# Fitting a nanobody to a tetratricopeptide repeat protein

A leucine on one helix of the target, a tetratricopeptide repeat protein from Burkholderiaceae, sat at the centre of this binding site, surrounded by side chains of a 121-residue nanobody. All structures and binding effects described here came from computation, and none was measured.

Target sequence: MESDRTYLDAYLNLGCLLSECGRYDDAIEVWCNALLENPDHHLLHFNLGVALEDSGRLEQALIAYRRSIELKHGFADAHFNAARIREELGQQTQAIRHYNAYRTLNRDG

Starting nanobody: QVQLQESGGGLVQAGGSLRLSCAASGTTLSRFPVGWYRQAPGKEREFVAAITVSGSTNYADSVKGRFTISRDNAKNTVYLQMNSLKPEDTAVYYCAVMVLPGSNADELLYWGQGTQVTVSS

Co-folded model of the target and the binder:
């Protein structure tokens, strides 16, 4: 019960619950604590990105999504979310690159 | 600009003790979770210890009971007290801080340069 999987499951459950309740700052804290124990886990970086985006911290969300993509290049959801933010920020060329990556990853899947 | 500097490493006999320090500039460590990690040659970096903003601590099983993470807010420094050292603890030790988003952060996770710990048998 002190396995990495057990701690990770608890972080994931709590972080997701806090996000569903709209408690984005609390979710961000949970994700940051999880990342200290698992700094190279692409899904934790992605979940942090979602909480940052939902709290309105768009540039920080892009940083988290970038790290998620660096850790797993084929992670289509991170490309999609990054593209939406780039589009919202008026960065159409960068958004298109992410949408193309997303489309390619789904075609192959 | 967030910068972390580890110090306190060195050569020590098995059974000995060392205290590592992680001093920060460009951020206030007490506001953020901080962790210690280590990497032996040819191995992946592994988690050693963490301290949350609330002061809760967590440790890797291999160091539990021997290592203690703490912070000194007045010095903006986080420590790793390492007791009962073993040759298996030989590694470069890194600290890292998870800077929760302020408006000006360029990264979310910042790493120090590392300090060598060598435990001889």
């Amino acid at each position: 019960m002190e396995s990495d999987r057990t701690y990770l499951d608890a972080y994931l459950n709590l972080g997701c619950l806090l996000s569903e309740c709209g408690r984005y700052d609390d979710a961000i804290e949970v994700w940051c604590n999880a990342l200290l124990e698992n700094p190279d886990h692409h899904l934790l970086h992605f979940n942090l990105g979602v909480a940052l985006e939902d709290s309105g911290r768009l540039e920080q969300a892009l940083i988290a999504y970038r790290r998620s993509i660096e850790l797993k290049h084929g992670f289509a959801d991170a490309h999609f979310n990054a593209a939406r933010i780039r589009e919202e920020l008026g960065q159409q060329t960068q958004a298109i690159r992410h949408y193309n990556a997303y489309r390619t990853l789904n075609r192959d899947g | 600009q967030v910068q972390l500097q580890e110090s306190g490493g060195g050569l020590v006999q098995a059974g000995g003790s060392l205290r590592l320090s992680c001093a920060a500039s460009g951020t206030t460590l007490s506001r953020f979770p901080v962790g210690w990690y280590r990497q032996a040659p040819g191995k992946e970096r592994e988690f050693v210890a963490a301290i949350t903003v609330s002061g809760s601590t967590n440790y890797a099983d291999s160091v539990k009971g021997r290592f203690t993470i703490s912070r000194d807010n007045a010095k903006n420094t986080v420590y790793l007290q390492m007791n009962s050292l073993k040759p298996e603890d030989t590694a470069v030790y890194y600290c890292a801080v998870m800077v929760l988003p302020g408006s000006n952060a360029d990264e979310l996770l910042y790493w120090g340069q590392g300090t060598q710990v060598t435990v001889s048998s």

Residues are numbered sequentially along each chain, without an antibody numbering scheme. The central leucine, target L36, lay against nanobody P33, Y37, F47 and A50, while CDR3 reached across to the helix bearing target Q60, I63 and R66. Each step made one or more replacements in the working design, the best nanobody so far, and was judged against it.

## CDR3 and the helix around L36

The first step, N104G, removed a CDR3 side chain that had no steady contact with the target. Predicted binding was essentially unchanged, and the starting nanobody remained the working design. Glycine made no contact either, and although nanobody P101 lost touch with target R57, that seemed to matter little.

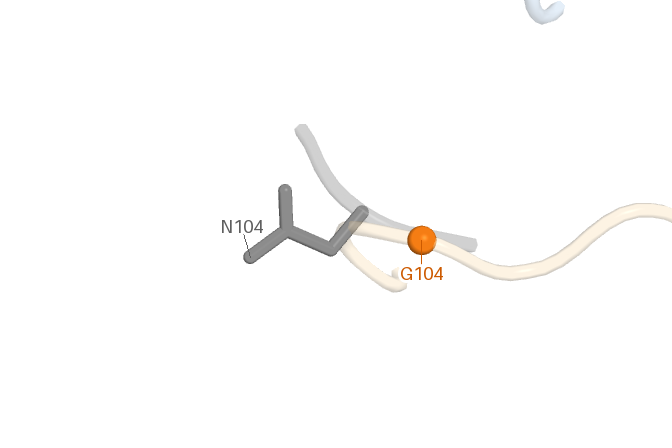
N104G is shown with no target residue near enough to draw; in the close-ups, old side chains are gray, new ones orange and target residues blue. These views use one predicted model apiece and draw its polar contacts as dashes; some don't hold up in repeat predictions, and the text doesn't count them.

M98A shortened a CDR3 methionine that rested on target C32 and L35. Predicted binding was weaker, so methionine stayed. Alanine touched L36 instead, and nanobody P101 traded its packing on target Q60 for a backbone hydrogen bond. A methyl group probably left too much of this nonpolar patch uncovered.

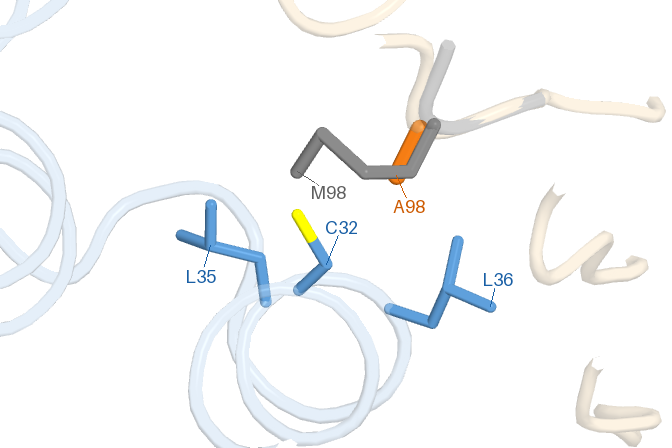
M98A is shown with target C32, L35 and L36.

M98Y put a tyrosine in place of the same methionine, over target C32 and L35. This greatly reduced predicted binding and was discarded. The variant could not be placed reliably on the target, so its contacts were unknown. A rigid ring tipped with a polar hydroxyl may have fitted poorly where a flexible chain had lain.

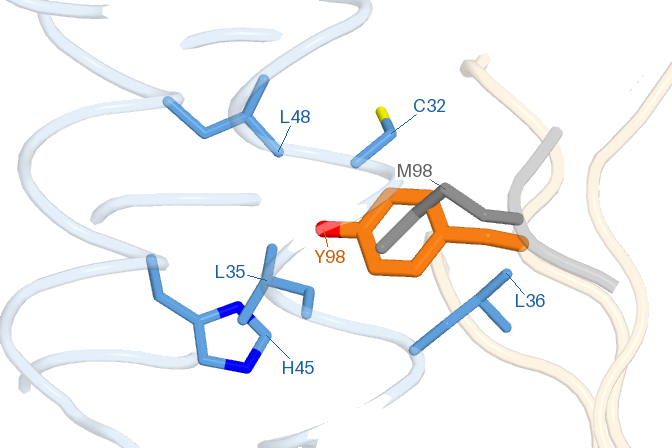
M98Y is shown with target C32, L35, L36, H45 and L48.

G35K/L100D/A105L changed a CDR1 glycine that grazed target L36, a CDR3 leucine lying on target C32, and a CDR3 alanine that brushed target I63. Predicted binding became far weaker, and none was kept. No dependable complex emerged. Placing charges beside nonpolar surface could have been costly, but the replacements could not be judged separately.

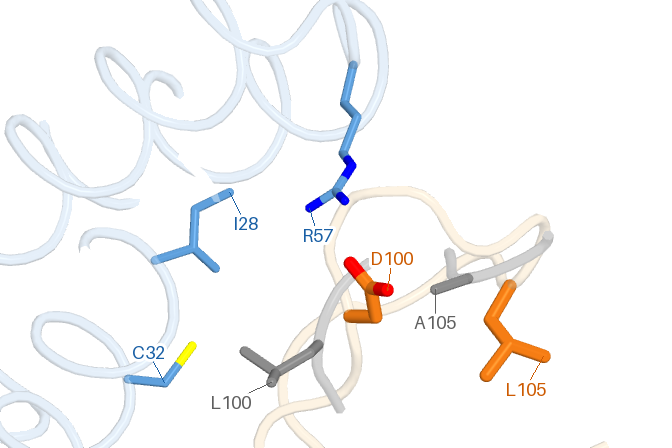
L100D and A105L are overlaid on the earlier design's pose, with target I28, C32 and R57.

## CDR1 and the outer part of CDR3

P33V replaced the CDR1 proline that leaned on target L36. The result was a large reduction in predicted binding, and proline was retained. The variant's position on the target was uncertain. Valine is also small and nonpolar, so the proline's ring shape or its restraint on the backbone may have been what counted.

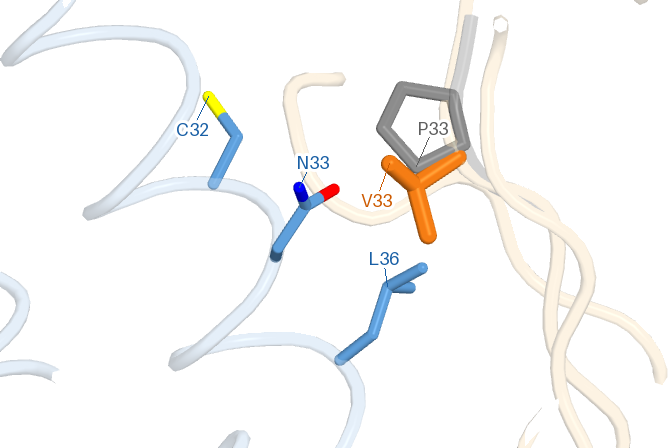
P33V is overlaid on the earlier design's pose, with target C32, N33 and L36.

P33T/D106I/L109R changed that proline again, along with two CDR3 residues: D106, lightly touching target I63 and R66, and L109, resting on target P39. Predicted binding was much weaker, and the set was dropped. No clear binding arrangement was found. Losing the proline might have sufficed, given P33V, though the other replacements could have contributed.

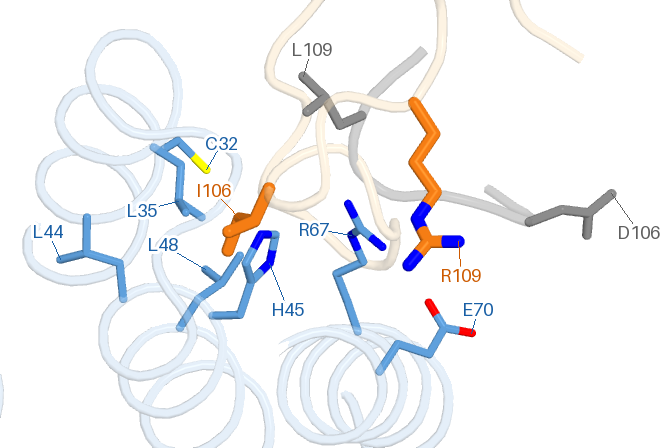
D106I and L109R are overlaid on the earlier design's pose, with target C32, L35, L44, H45, L48, R67 and E70.

E107G removed a CDR3 glutamate that formed a salt bridge with target R66. Predicted binding was reduced, so glutamate stayed. Glycine only skimmed target R67. The lost charge pair was the likeliest cause, although glycine may also have loosened the loop.

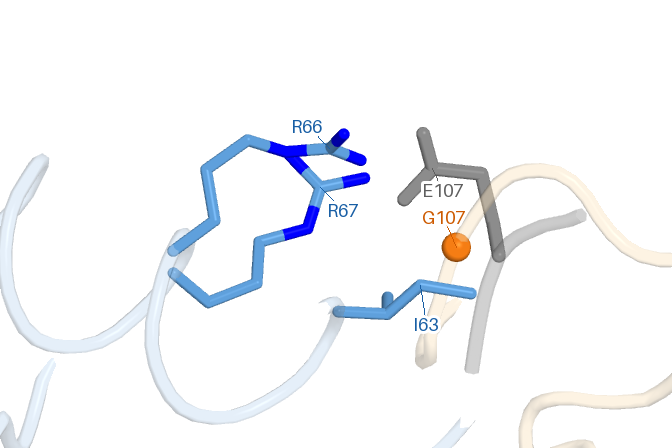
E107G is shown with target I63, R66 and R67.

G35M added a long nonpolar side chain where glycine had just reached target L36. It left predicted binding far weaker and was rejected. The model gave no trustworthy placement. Both methionine here and lysine in the earlier combination added bulk, which suggested that L36 needed the space glycine left open.

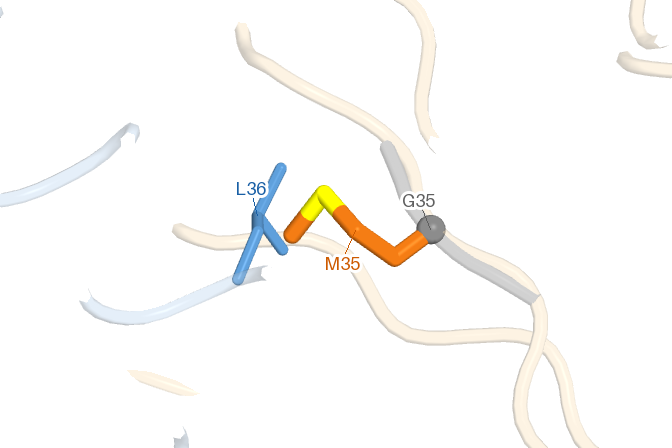
G35M is overlaid on the earlier design's pose, with target L36.

A105I enlarged the CDR3 alanine at the edge of target I63. Predicted binding hardly moved, and the working design remained the starting sequence. Isoleucine still only brushed I63, while elsewhere nanobody N58 gained a contact with target Y7. The extra bulk apparently found little surface to cover.

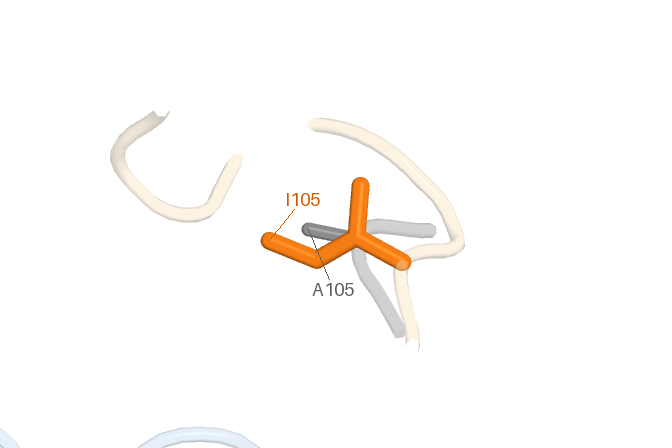
A105I is shown with no target residue close enough to draw.

## CDR2 near E37, and the nonpolar contacts of CDR3

T52R replaced a CDR2 threonine that made only slight contact with target N33. Predicted binding improved, and this variant became the working design. Arginine formed a salt bridge with target E37, while nanobody P101 stopped packing on target Q60. The long, positive side chain probably helped by reaching polar partners that threonine could not.

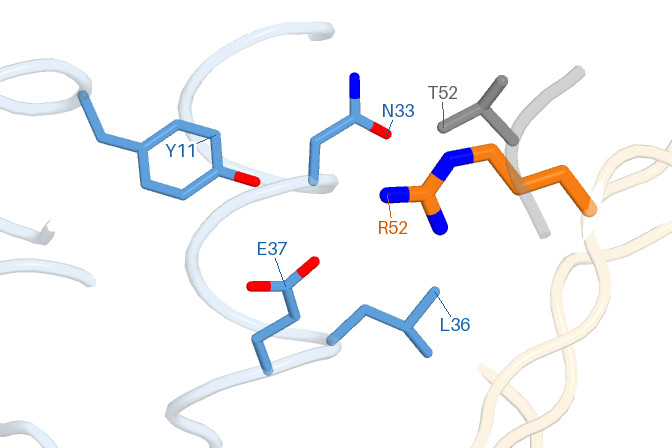
T52R is shown with target Y11, N33, L36 and E37.

L108F introduced a ring in place of the CDR3 leucine nestled against target L48, I63 and A64. Predicted binding was greatly reduced, so leucine stayed. With no reliable complex to inspect, the cause was unclear. The ring may have been hard to accommodate among the nanobody residues then surrounding it.

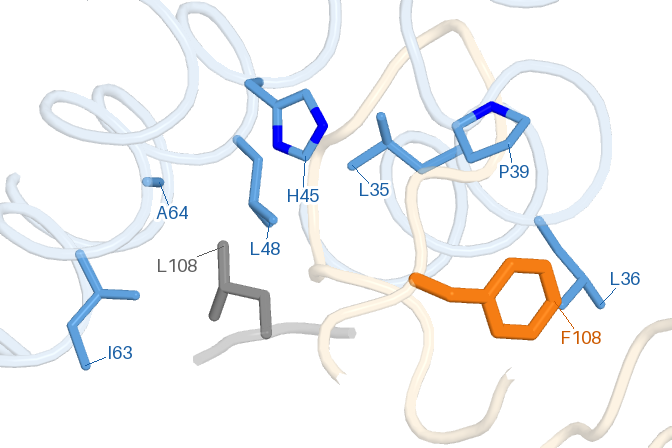
L108F is overlaid on the earlier design's pose, with target L35, L36, P39, H45, L48, I63 and A64.

R52L/N58Y/D106S altered the salt bridge from R52 and the hydrogen bond from N58, both to target E37, as well as D106, whose backbone now bonded to target R66. Predicted binding was far weaker, and all were discarded. The variant found no convincing placement. Taking away E37's polar partners was a plausible cause, but no single replacement could be blamed.

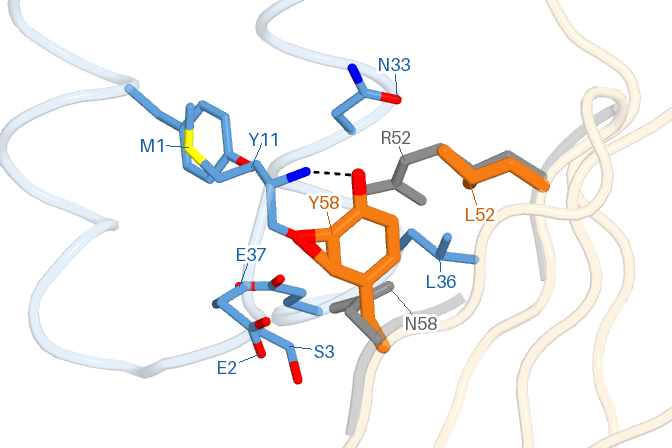
R52L and N58Y are shown with target M1, E2, S3, Y11, N33, L36 and E37.

M98Y was then tried in the design carrying R52, again replacing a methionine on target C32 and L35. Once more predicted binding was much weaker, and methionine remained. This time tyrosine could be seen against L35 and L36, hydrogen bonding to the L35 backbone. However, nanobody R45 lost its salt bridge with target D40, and nanobody L109 left target P39. Making room for the hydroxyl may have cost more than the new bond returned.

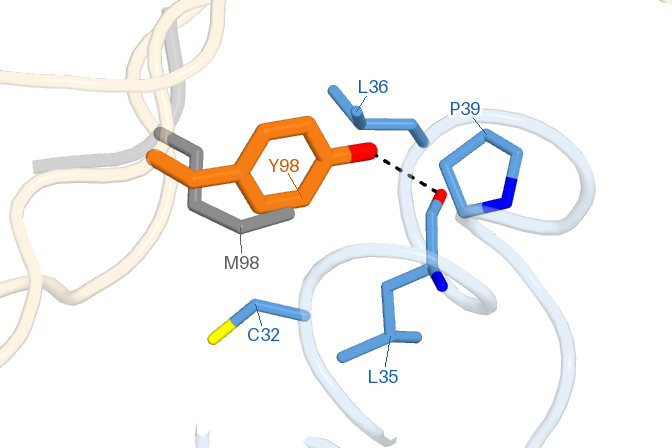
M98Y is shown with target C32, L35, L36 and P39.

A50Y enlarged a CDR2 alanine that sat against target L36. Predicted binding stayed about the same, and the replacement was not adopted at this step. Tyrosine covered both L36 and E37, while nanobody P101 shifted from target R57 to I28. The broader contact brought no evident gain by itself.

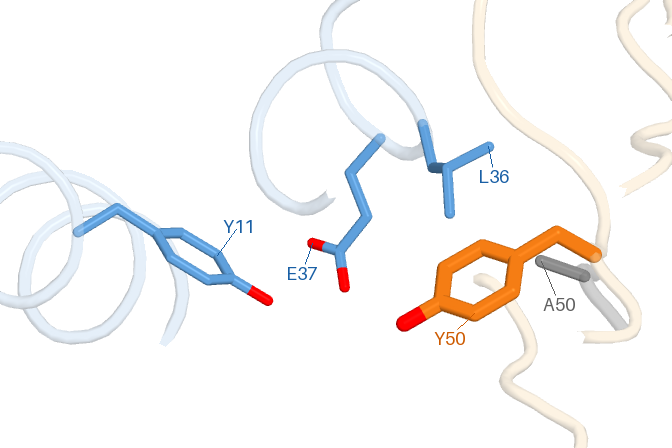
A50Y is shown with target Y11, L36 and E37.

## The surface from C32 across to I63

A50Y/L108F/L109I changed A50 on target L36, L108 on target L48, I63 and A64, and L109 on target P39. Together they gave stronger predicted binding, and all entered the working design. Y50 covered L36 and E37, and I109 held on to P39. F108 kept the leucine's partners and extended to target L52 and Q60, while nanobody P101 lost target R57 and gained C32.

A50Y alone had been neutral and L108F alone strongly unfavorable, so the replacements seemed to depend on one another. The reshaped neighbor at 109 may have let the ring settle, but L109I was never tested alone.

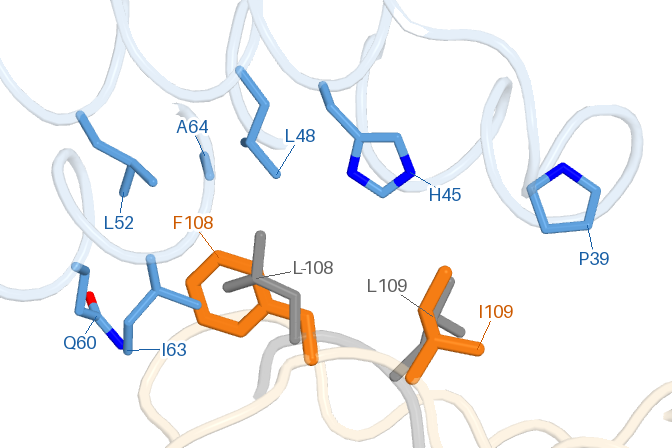
L108F and L109I are shown with target P39, H45, L48, L52, Q60, I63 and A64.

M98F replaced the methionine, which in this working design lay on target L36 and P39. Predicted binding was improved, and phenylalanine was carried forward. It kept those contacts and added target L35. A large, wholly nonpolar side chain plausibly suited a patch that alanine had underfilled. Tyrosine's hydroxyl might explain its very different result, although tyrosine had been tested only before the changes at 50, 108 and 109.

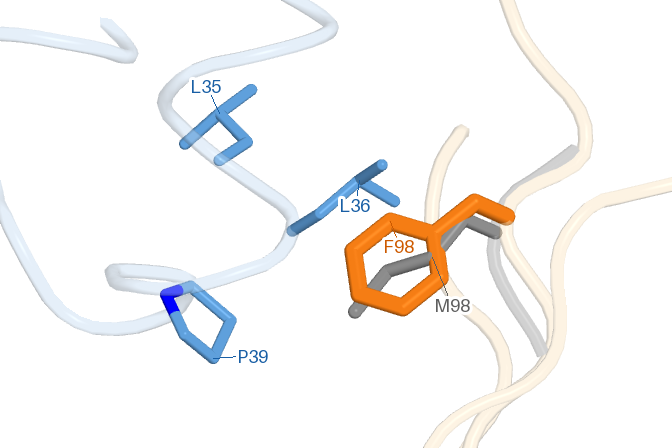
M98F is shown with target L35, L36 and P39.

L100G removed the CDR3 leucine side chain resting on target C32. Predicted binding grew stronger, and glycine joined the working design. It made no steady target contact, and nanobody P101 lost target I28, so the contacts did not explain the gain. Glycine may have eased a strained turn in the loop.

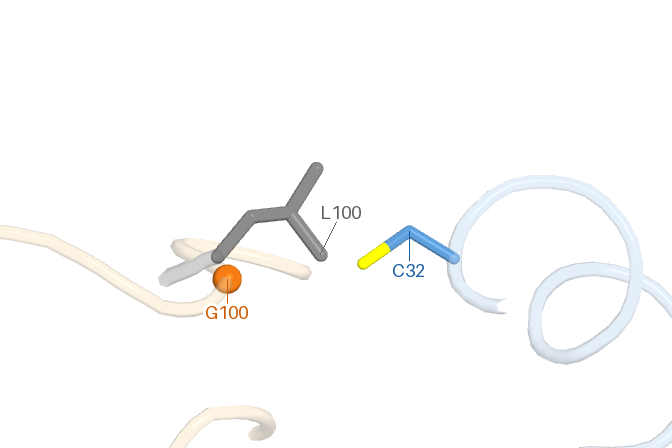
L100G is shown with target C32.

A105P placed a proline where alanine grazed target I63. Predicted binding was about level, so alanine was kept. Proline lightly touched target Q60 and I63, and nanobody I109 lost its contact with target P39. As with isoleucine, this peripheral position seemed to offer little to gain.

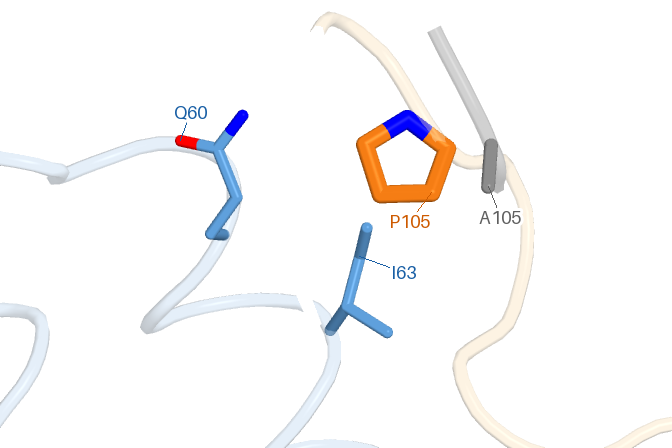
A105P is shown with target Q60 and I63.

## The interface as a whole

The best design carried A50Y/T52R/M98F/L100G/L108F/L109I. Its predicted binding was far stronger than that of the starting nanobody, and its interface was modelled with confidence.

Final nanobody: QVQLQESGGGLVQAGGSLRLSCAASGTTLSRFPVGWYRQAPGKEREFVAYIRVSGSTNYADSVKGRFTISRDNAKNTVYLQMNSLKPEDTAVYYCAVFVGPGSNADEFIYWGQGTQVTVSS

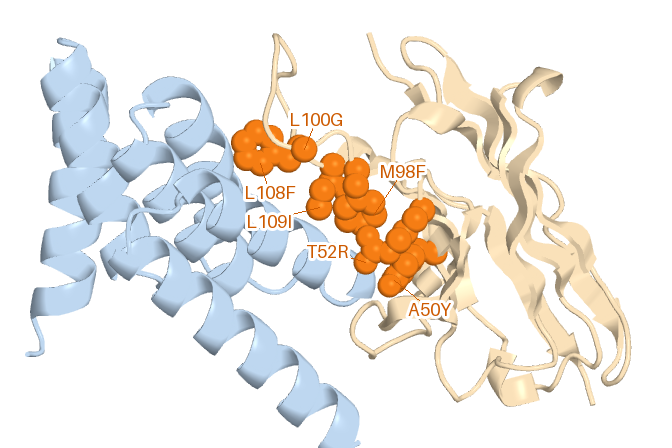
The whole final complex is shown with the target in pale blue, the nanobody in pale orange and the side chains that differ from the start as orange spheres.

The predictions favored close nonpolar cover over target L35, L36 and P39. Nanobody P33, Y50 and F98 surrounded L36, with tiny G35 apparently leaving it room. Nanobody Y37 hydrogen bonded to the L36 backbone and joined F98, I109 and W111 on P39. The patch formed by target L48, L52, I63 and A64 took a large hydrophobic side chain at nanobody position 108, where phenylalanine was favored only together with Y50 and I109.

Around these patches, the predictions favored complementary polar groups. Nanobody E107 paired with target R66, R45 with target D40, and N58 with target E37. Arginine was preferred at 52, although it finished hydrogen bonded to target N33, so its original salt bridge may not have been its whole benefit. Within CDR3, glycine was preferred at 100, and the backbones of G102 and D106 bonded to target Q60 and R66, respectively. The single replacements at 104 and 105 made little difference.

The predictions argued against replacing nanobody P33, adding bulk at 35, using alanine or tyrosine at 98, removing the glutamate at 107, or introducing F108 on its own.